# Reshaping an antibody against PurS

The target was PurS, a bacterial subunit of phosphoribosylformylglycinamidine synthase: MARVAVDVMLKPEILDPQGQAILGAIKRLGHTGVRSVRQGKHFELDVDGTLDDATLAMIEELAATLLSNPVIEDFVVRRSE

The starting binder was an antibody Fv: VH: QVQLVQSGAEVKKPGSSVKVSCKASGGSFSSPTFSWVRQAPGQGLEWMGWILSGIGLTNYAQKFQGRVIITADESSNTAYMELNSLKSEDTAVYYCAKRKYKKRKGEIKNITFQLDIWGQGTMVTVSS VL: DIVLTQTPLSLPVSLGDQASISCRSSQSLVGGKGNSLLHWYLQKPGQSPKLLIYKVSNRASGVPDRFSGSGSGTDFTLKISRVEAEDLGVYFCSQLSISKQITFGAGTKLELK

Co-folded model of the target and the binder:
């Protein structure tokens, strides 16, 4: 059994409305040291068997097609320990 | 290098169906996604859809939704495209294609879905 | 669906000429400064298409540096600095949209005068 983590973030050039709203709220609360906020998604997948190259390729394609939108998001796949 | 080998040419009557196969073989590993693109004689390229082999997740072009069925057999590394209710306008060369797979652990992935590897094409002629 | 309009549809050239092919999208593509998912393919007579340029400006393996791509938003360009005989054929642009649909331009035929 292997655990795989997938982190999904908007590409740097894409506006993050939730991050902008949170930054605004932080500033209204009087905290001026925070320069930016960006929000992402974290997925943990439990995978049967061993994490071979074929399984990793499938997980990466799944991340690119189902877990994210490749036009506006980037992702990272890593083994979670 | 991964090669895509497609089934042979077919002649079909209007109203029938066709099923084209695409087998991936060779020493290099490729992405598990198979894409299908067609080209009518003297015309441009037209994307039909893709399948993520192994789990069967499909994405069809809107134009072909309801007429195309894309499937895969993971054990034989083969994808299939079935087009139903054929018309003379479906006369075309049908290509399968894949992107190359690049293994990089721990790095930000930017999968761009370009089609690096193409099959030889399968001519499907629809005539009465 | 995003429509890609290529101009010209036919581009007659002499060998050694510079060639420029335009691909215009019906909607602005996401991604500035070479991050749009816009690709270029060449199809030589009797052959399957071959990838030339991916993601606006990145040359595929084995593609000579006389090929270059640029653009953003709605306007994208493929340039060939010095046309050679092996470059003749039909050039297609393609894009992947936020709705996960792929479309191709109608093609530009690069042919000898």
């Amino acid at each position: 059994m292997a655990r795989v983590a997938v982190d999904v973030m908007l590409k740097p050039e894409i506006l993050d409305p939730q991050g902008q709203a949170i930054l605004g709220a932080i500033k209204r609360l009087g905290h001026t040291g925070v320069r930016s906020v960006r929000q992402g998604k974290h997925f943990e997948l439990d995978v049967d068997g061993t994490l071979d190259d074929a399984t990793l390729a499938m997980i990466e394609e799944l991340a690119a097609t189902l877990l994210s939108n490749p036009v506006i998001e980037d992702f990272v796949v890593r083994r979670s320990e | 290098q991964v090669q895509l080998v497609q089934s042979g040419a077919e002649v079909k009557k209007p109203g029938s169906s066709v099923k084209v196969s695409c087998k991936a073989s060779g020493g290099s590993f490729s992405s598990p996604t198979f894409s299908w693109v067609r080209q009518a004689p003297g015309q441009g390229l037209e994307w039909m859809g893709w399948i993520l082999s192994g789990i069967g997740l499909t994405n069809y072009a809107q134009k072909f939704q309801g007429r195309v069925i894309i499937t895969a057999d993971e054990s034989s590394n083969t994808a299939y495209m079935e087009l139903n209710s054929l018309k003379s306008e479906d006369t075309a060369v049908y290509y399968c294609a894949k992107r190359k797979y690049k293994k990089r652990k721990g790095e930000i992935k930017n999968i761009t879905f370009q089609l690096d590897i193409w099959g030889q094409g399968t001519m499907v002629t629809v005539s009465s | 669906d995003i429509v890609l309009t290529q101009t010209p549809l036919s581009l007659p050239v002499s060998l050694g000429d510079q060639a420029s092919i335009s691909c215009r999208s019906s909607q602005s593509l996401v991604g500035g400064k070479g991050n749009s998912l816009l690709h270029w393919y060449l199809q030589k007579p009797g052959q399957s298409p071959k990838l030339l340029i991916y993601k606006v400006s990145n040359r595929a393996s084995g593609v000579p540096d006389r090929f270059s791509g640029s653009g953003s938003g709605t306007d994208f360009t493929l340039k060939i600095s010095r046309v050679e005989a092996e470059d003749l054929g039909v050039y297609f642009c393609s894009q992947l949209s936020i709705s996960k649909q792929i479309t191709f331009g109608a093609g530009t035929k690069l042919e000898l005068k």

The site centered on a helical stretch of the target from D53 to L66, with acidic D53, E60 and E61 set among nonpolar A57, M58, L62 and A64. Beside it lay a loop carrying P70, V71 and I72, and a strand from D74 to V77. The heavy chain covered the helix and strand, while the light chain mainly met the loop.

All structures and binding outcomes here were computed, and none were measured. Numbering runs sequentially along each chain. Antibody residues are marked heavy or light, and unmarked residues belong to the target. Each step was compared with the template, the best design up to that point.

## Step 1: heavy S31Y, R104K and G106F

Computed binding went down with these three substitutions. In CDR-H1, heavy S31 had hydrogen bonded to E61. The tyrosine lay against A57, E60 and E61 and bonded to E60, while heavy Y101 lost its own bond to that glutamate, so the gain may have been only an exchange. In CDR-H3, heavy F106 reached R78, and heavy 104 made no lasting contact as either residue.

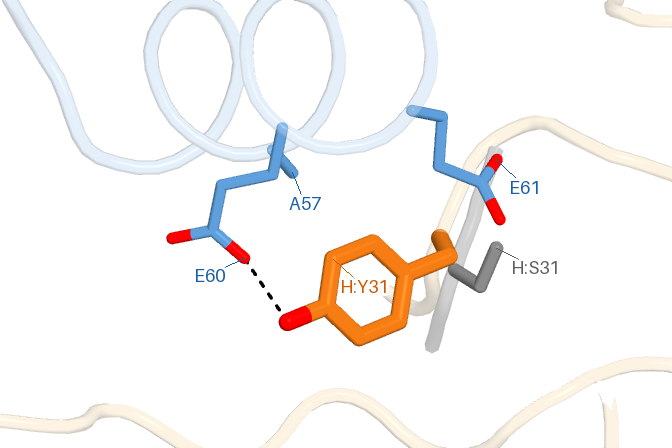
Heavy S31Y beside A57, E60 and E61, with the old side chain in gray, the new one in orange and target residues in blue. Here and below, any dashes link polar atoms that lie close in one sampled model; the description keeps to bonds found in a majority of the models.

## Step 2: heavy L52F and Y101R

This pair raised computed binding. In CDR-H2, phenylalanine kept the leucine's contacts with E61 and L62 and added M58. In CDR-H3, heavy Y101 had hydrogen bonded to E60, whereas arginine formed salt bridges with both D53 and E60 and still rested on A57. Heavy K103 lost its bridge to D53, and heavy E107 gained one to R78.

A larger ring suits a nonpolar patch, and a long cation suits two carboxylates, so either substitution could have helped. Both entered the template.

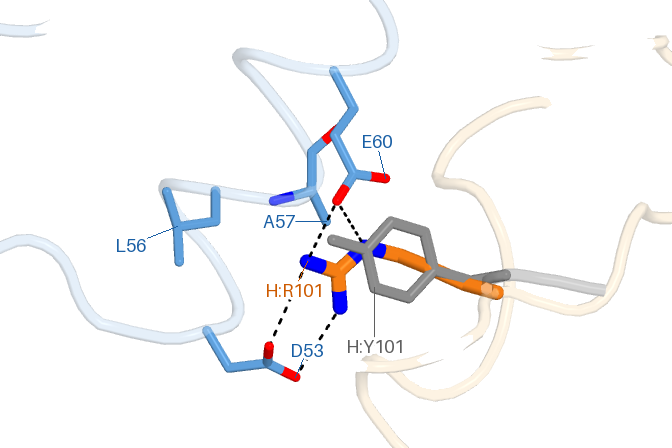
Heavy Y101R with D53, L56, A57 and E60.

## Step 3: heavy E107R, heavy I108L and light S97T

Here computed binding fell. Heavy R107 replaced the salt bridge to R78 with two positive charges close together, a plausible cause. Heavy L108 kept the backbone hydrogen bond to V77 but leaned on L56 instead of E60. Light 97 only grazed V71 before and after.

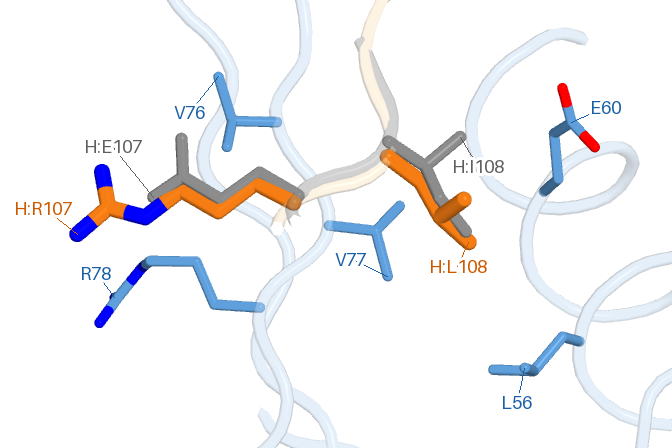
Heavy I108L and E107R near L56, E60, V76, V77 and R78.

## Step 4: heavy S31Y, K109F and I111P

With this trio, computed binding went up. Heavy Y31 again bonded to E60, this time alongside an arginine at heavy 101. Heavy K109 had been resting on V76, while phenylalanine lay against E60, F75 and V77 and paired its backbone with F75. Heavy P111 kept the isoleucine's contacts with A64 and F75 but let go of E60.

The phenylalanine may have filled the space between helix and strand, and proline may have stiffened CDR-H3, though neither was tested alone. All three were carried forward.

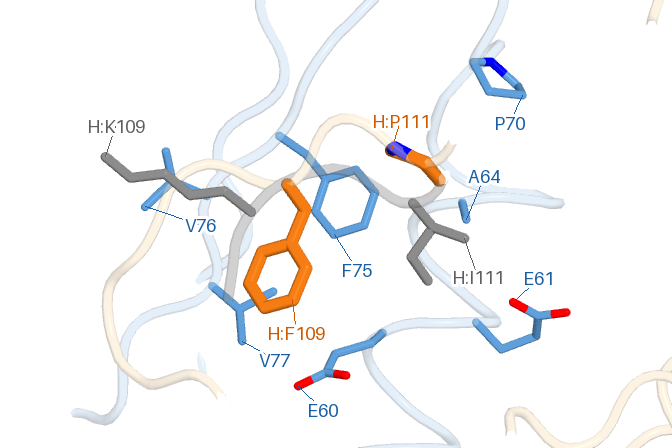
Heavy I111P and K109F among E60, E61, A64, P70, F75, V76 and V77.

## Step 5: heavy Y31R and light L37I

Computed binding dropped after these two substitutions. An arginine might seem a natural partner for an acidic helix, but heavy R31 settled on M58 and formed no salt bridge, giving up the tyrosine's hold on E60 and E61. Light I37, in CDR-L1, touched V71 just as leucine had.

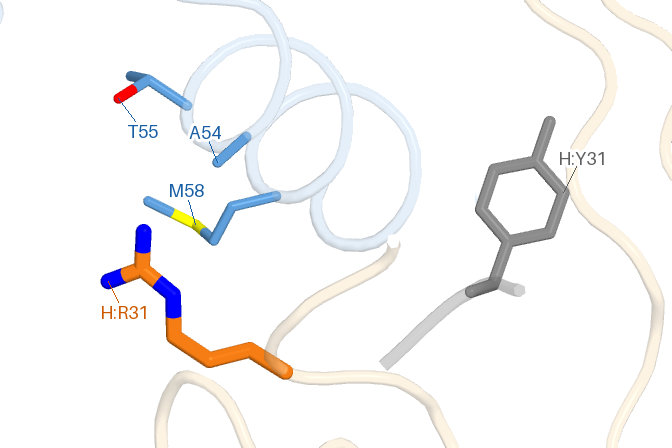
Heavy Y31R near A54, T55 and M58, with the old binder laid onto the new pose.

## Step 6: heavy Y31R, R99K and I108L

The result was lower computed binding. Heavy R31 merely brushed M58 and E61. Heavy K99 preserved the salt bridge to E61, but heavy L108 loosened the contact isoleucine had made with V76. As in step 5, removing the tyrosine also coincided with heavy P32 leaving E61.

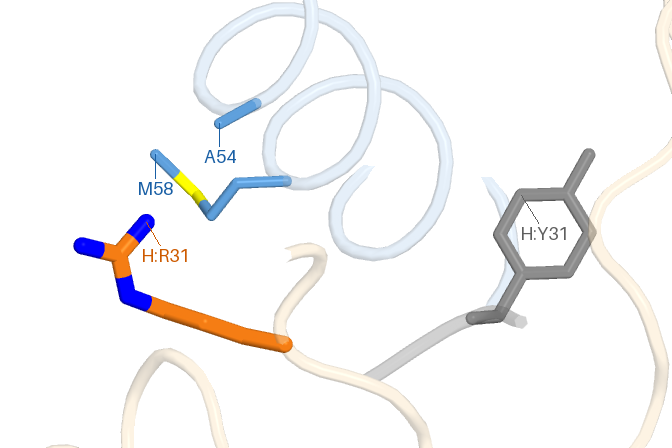
Heavy Y31R near A54 and M58, with the old binder superimposed on the new pose.

## Step 7: heavy W50S and I55Y

Computed binding stayed about level, and the template was kept. Shrinking heavy W50 removed its contact with T65, while heavy 55 went from skimming L62 to resting on M58. These CDR-H2 changes may have canceled out, or neither may have mattered much.

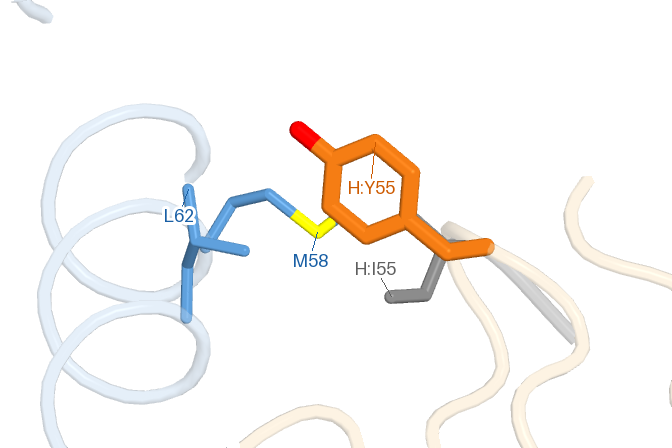
Heavy I55Y beside M58 and L62.

## Step 8: heavy F52L, K103H and I108G

These substitutions sent computed binding down. Heavy L52 still reached M58, E61 and L62, though with a smaller side chain. Histidine, shorter than lysine and usually neutral, lost the salt bridge that heavy K103 made to D53 in this template. Glycine at heavy 108 left no side chain to cover V76. Any of these could have contributed.

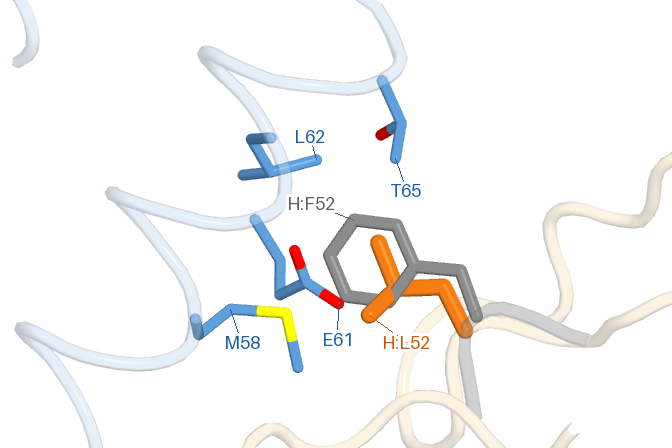
Heavy F52L against M58, E61, L62 and T65.

## Step 9: heavy G54M, R101Y and F109K

Computed binding declined with this set. Heavy M54 gained contact with M58, but heavy Y101 kept only A57 and lost the salt bridge to E60. Heavy K109 supplied its own bridge to E60 and stayed paired with F75, while losing V77. Moving the positive charge to heavy 109 apparently did not make up for losing the arginine and the ring.

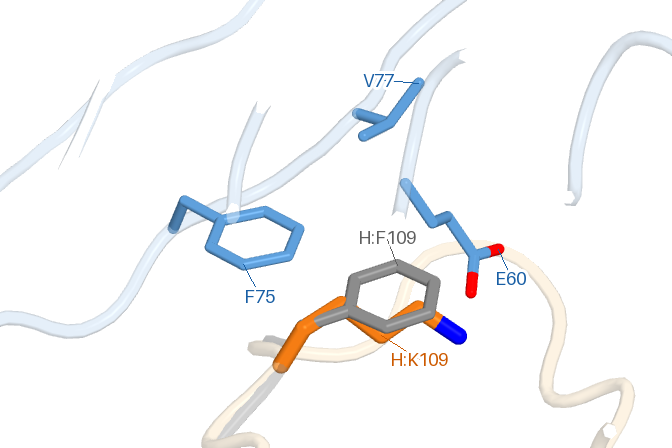
Heavy F109K with E60, F75 and V77.

## Step 10: heavy G54S, heavy R101Y and light L37T

Down went computed binding for this combination. Heavy Y101 again lacked the bridge to E60, and the smaller, more polar light T37 came away from V71. Heavy S54, like the glycine before it, hardly reached M58. Both an ionic and a nonpolar contact were lost, and their costs could not be separated.

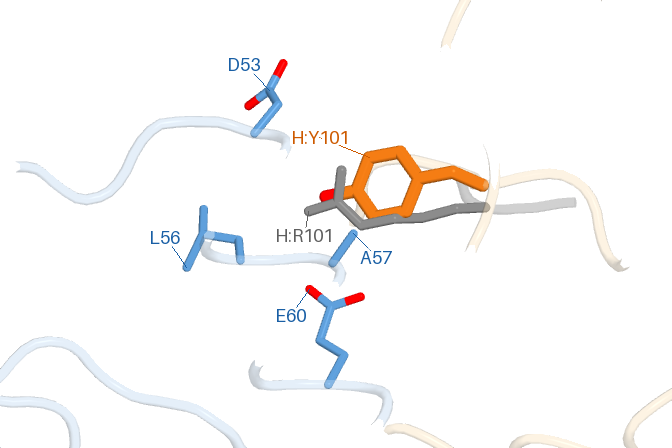
Heavy R101Y beside D53, L56, A57 and E60.

## Step 11: heavy G106A and light L37V

Computed binding fell sharply. The local contacts explained little: light V37 still touched V71, and heavy 106 lost only a glancing contact with V77. Elsewhere, heavy Y31 abandoned E60 and E61 for M58. Perhaps CDR-H3 needed glycine's backbone freedom, or the shorter valine altered how the antibody sat.

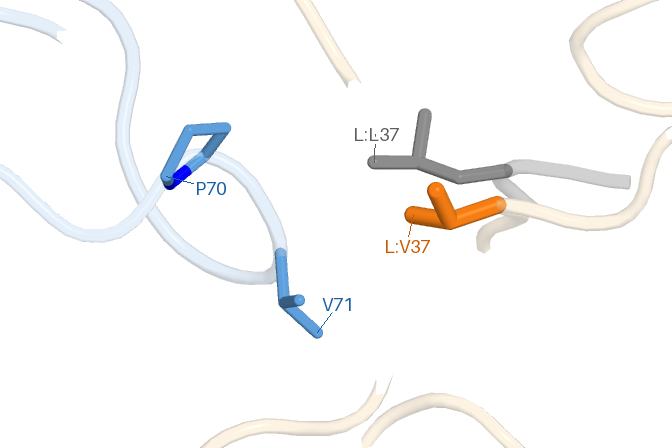
Light L37V next to P70 and V71.

## Step 12: heavy F29S, E107G and N110S

Computed binding rose with these three smaller side chains. Heavy 29 had no lasting target contact before or after, but its neighbor heavy S28 gained a hydrogen bond to D53. Heavy E107 no longer bridged to R78 in this template, and glycine likewise only skirted the strand. Heavy S110 kept the asparagine's hydrogen bond to D74, and heavy I108 gained contact with that aspartate.

The benefit may have been indirect, from letting the loops settle or removing an unpaired negative charge near an acidic surface. This design became the template.

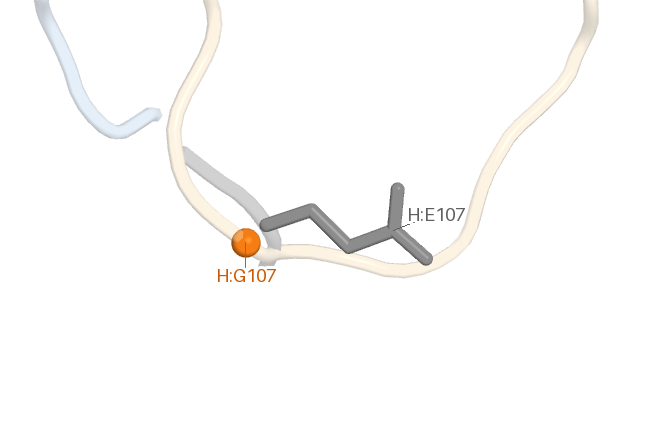
Heavy E107G, with no target residue close enough to be drawn.

## Step 13: heavy S28H, I108R and S110L

This set lowered computed binding. Heavy R108 gained a salt bridge to D74, but heavy L110 put a nonpolar side chain against that carboxylate in place of a hydrogen bond. Heavy H28 moved to A54, giving up serine's bond to D53, and heavy K103 replaced heavy R101 as D53's ionic partner. The two lost hydrogen bonds may have outweighed the added charge pair.

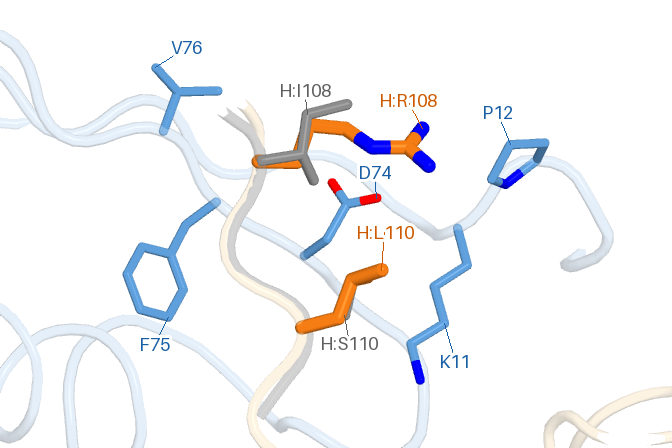
Heavy I108R and S110L near K11, P12, D74, F75 and V76.

## Step 14: heavy R101I, heavy F109G and light L37V

A large drop in computed binding followed. Heavy I101 lost the salt bridges to D53 and E60. Heavy G109 kept the backbone bond to F75 but none of the ring's packing on E60, F75 and V77. Heavy S28 and K103 also left D53, and a new bridge from heavy R104 to E60 seemingly could not compensate. Light V37 stayed on V71, though it had also been part of step 11's steep fall.

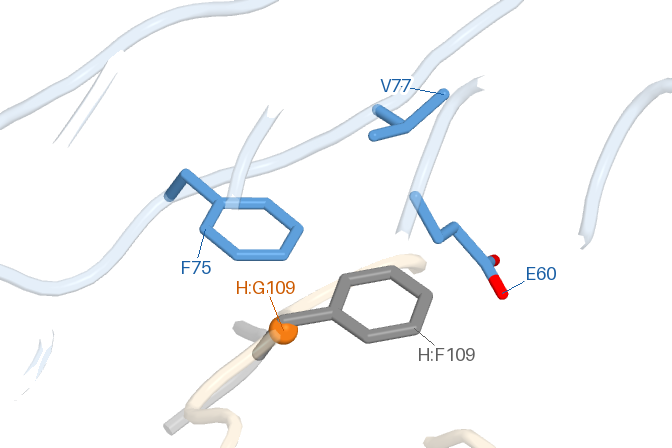
Heavy F109G beside E60, F75 and V77.

## Step 15: heavy Y31S, F52L and P111Y

These substitutions took computed binding far down. Heavy S31 bonded to E61 rather than E60, heavy L52 lost M58, and heavy S28 slipped off D53. Heavy Y111 touched more of the target than proline had, adding E60 and E61 to A64 and F75. Its bulk may have crowded the interface, or the two lost rings may simply have mattered more.

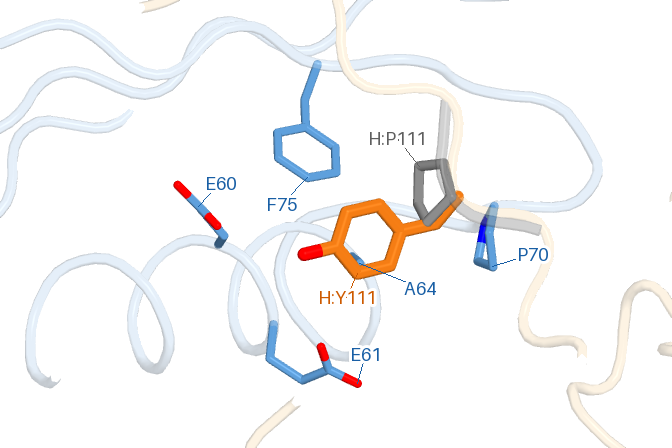
Heavy P111Y among E60, E61, A64, P70 and F75.

## Step 16: heavy Y31D, F52Y and G107Y

Computed binding went down steeply. Heavy D31 lost steady contact with the target, plausibly repelled by E60 and E61. Heavy Y52 kept E61 but left M58 and L62, a nonpolar patch likely ill suited to a hydroxyl. Heavy Y107 gained V76, while the hydrogen bonds from heavy S28 to D53 and heavy T33 to E61 disappeared.

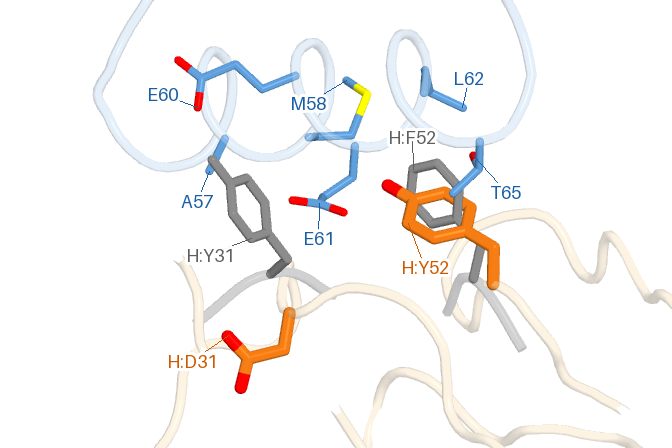
Heavy F52Y and Y31D near A57, M58, E60, E61, L62 and T65.

## The final design

The best design came from step 12: VH: QVQLVQSGAEVKKPGSSVKVSCKASGGSSSYPTFSWVRQAPGQGLEWMGWIFSGIGLTNYAQKFQGRVIITADESSNTAYMELNSLKSEDTAVYYCAKRKRKKRKGGIFSPTFQLDIWGQGTMVTVSS VL: DIVLTQTPLSLPVSLGDQASISCRSSQSLVGGKGNSLLHWYLQKPGQSPKLLIYKVSNRASGVPDRFSGSGSGTDFTLKISRVEAEDLGVYFCSQLSISKQITFGAGTKLELK

It carried heavy F29S, S31Y, L52F, Y101R, E107G, K109F, N110S and I111P, with the light chain unchanged. Its computed binding was far above the starting design's, and its interface was predicted with confidence.

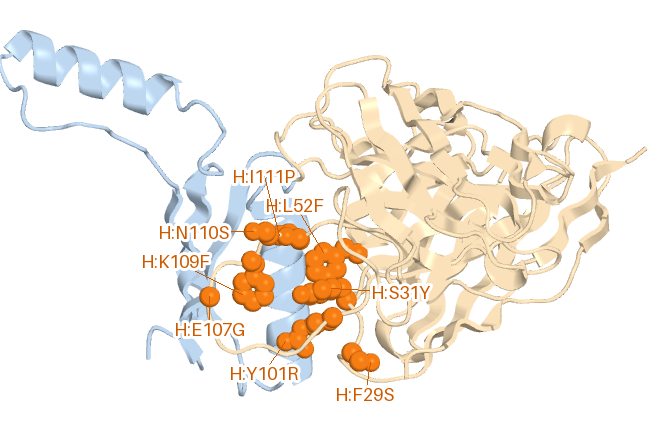
The final complex, with the target in pale blue, the binder in pale orange and side chains that differ from the start as orange spheres.

## What PurS wants from a binder

Because substitutions came in groups, these preferences are inferences. On the acidic helix, the predictions favored well-placed cations and hydrogen bond donors: heavy R101 spanning D53 and E60, heavy R99 and T33 on E61, heavy Y31 on E60 and heavy S28 on D53. At the strand, the small heavy S110 was enough to bond with D74.

For the nonpolar patches, they favored heavy F52 over M58 and L62, heavy F109 against F75 and V77, and a compact heavy P111 by A64. Heavy F113 on A64, T65 and P70, and light L37 and I98 on V71 and I72, completed that surface, although heavy F113 and light I98 were never varied.

The predictions argued against arginine or aspartate at heavy 31, an uncharged residue at heavy 101, a positive charge facing R78, and shrinking heavy F52, heavy F109 or light L37. They also favored leaving glycine at heavy 106, since both designs that replaced it had lower computed binding.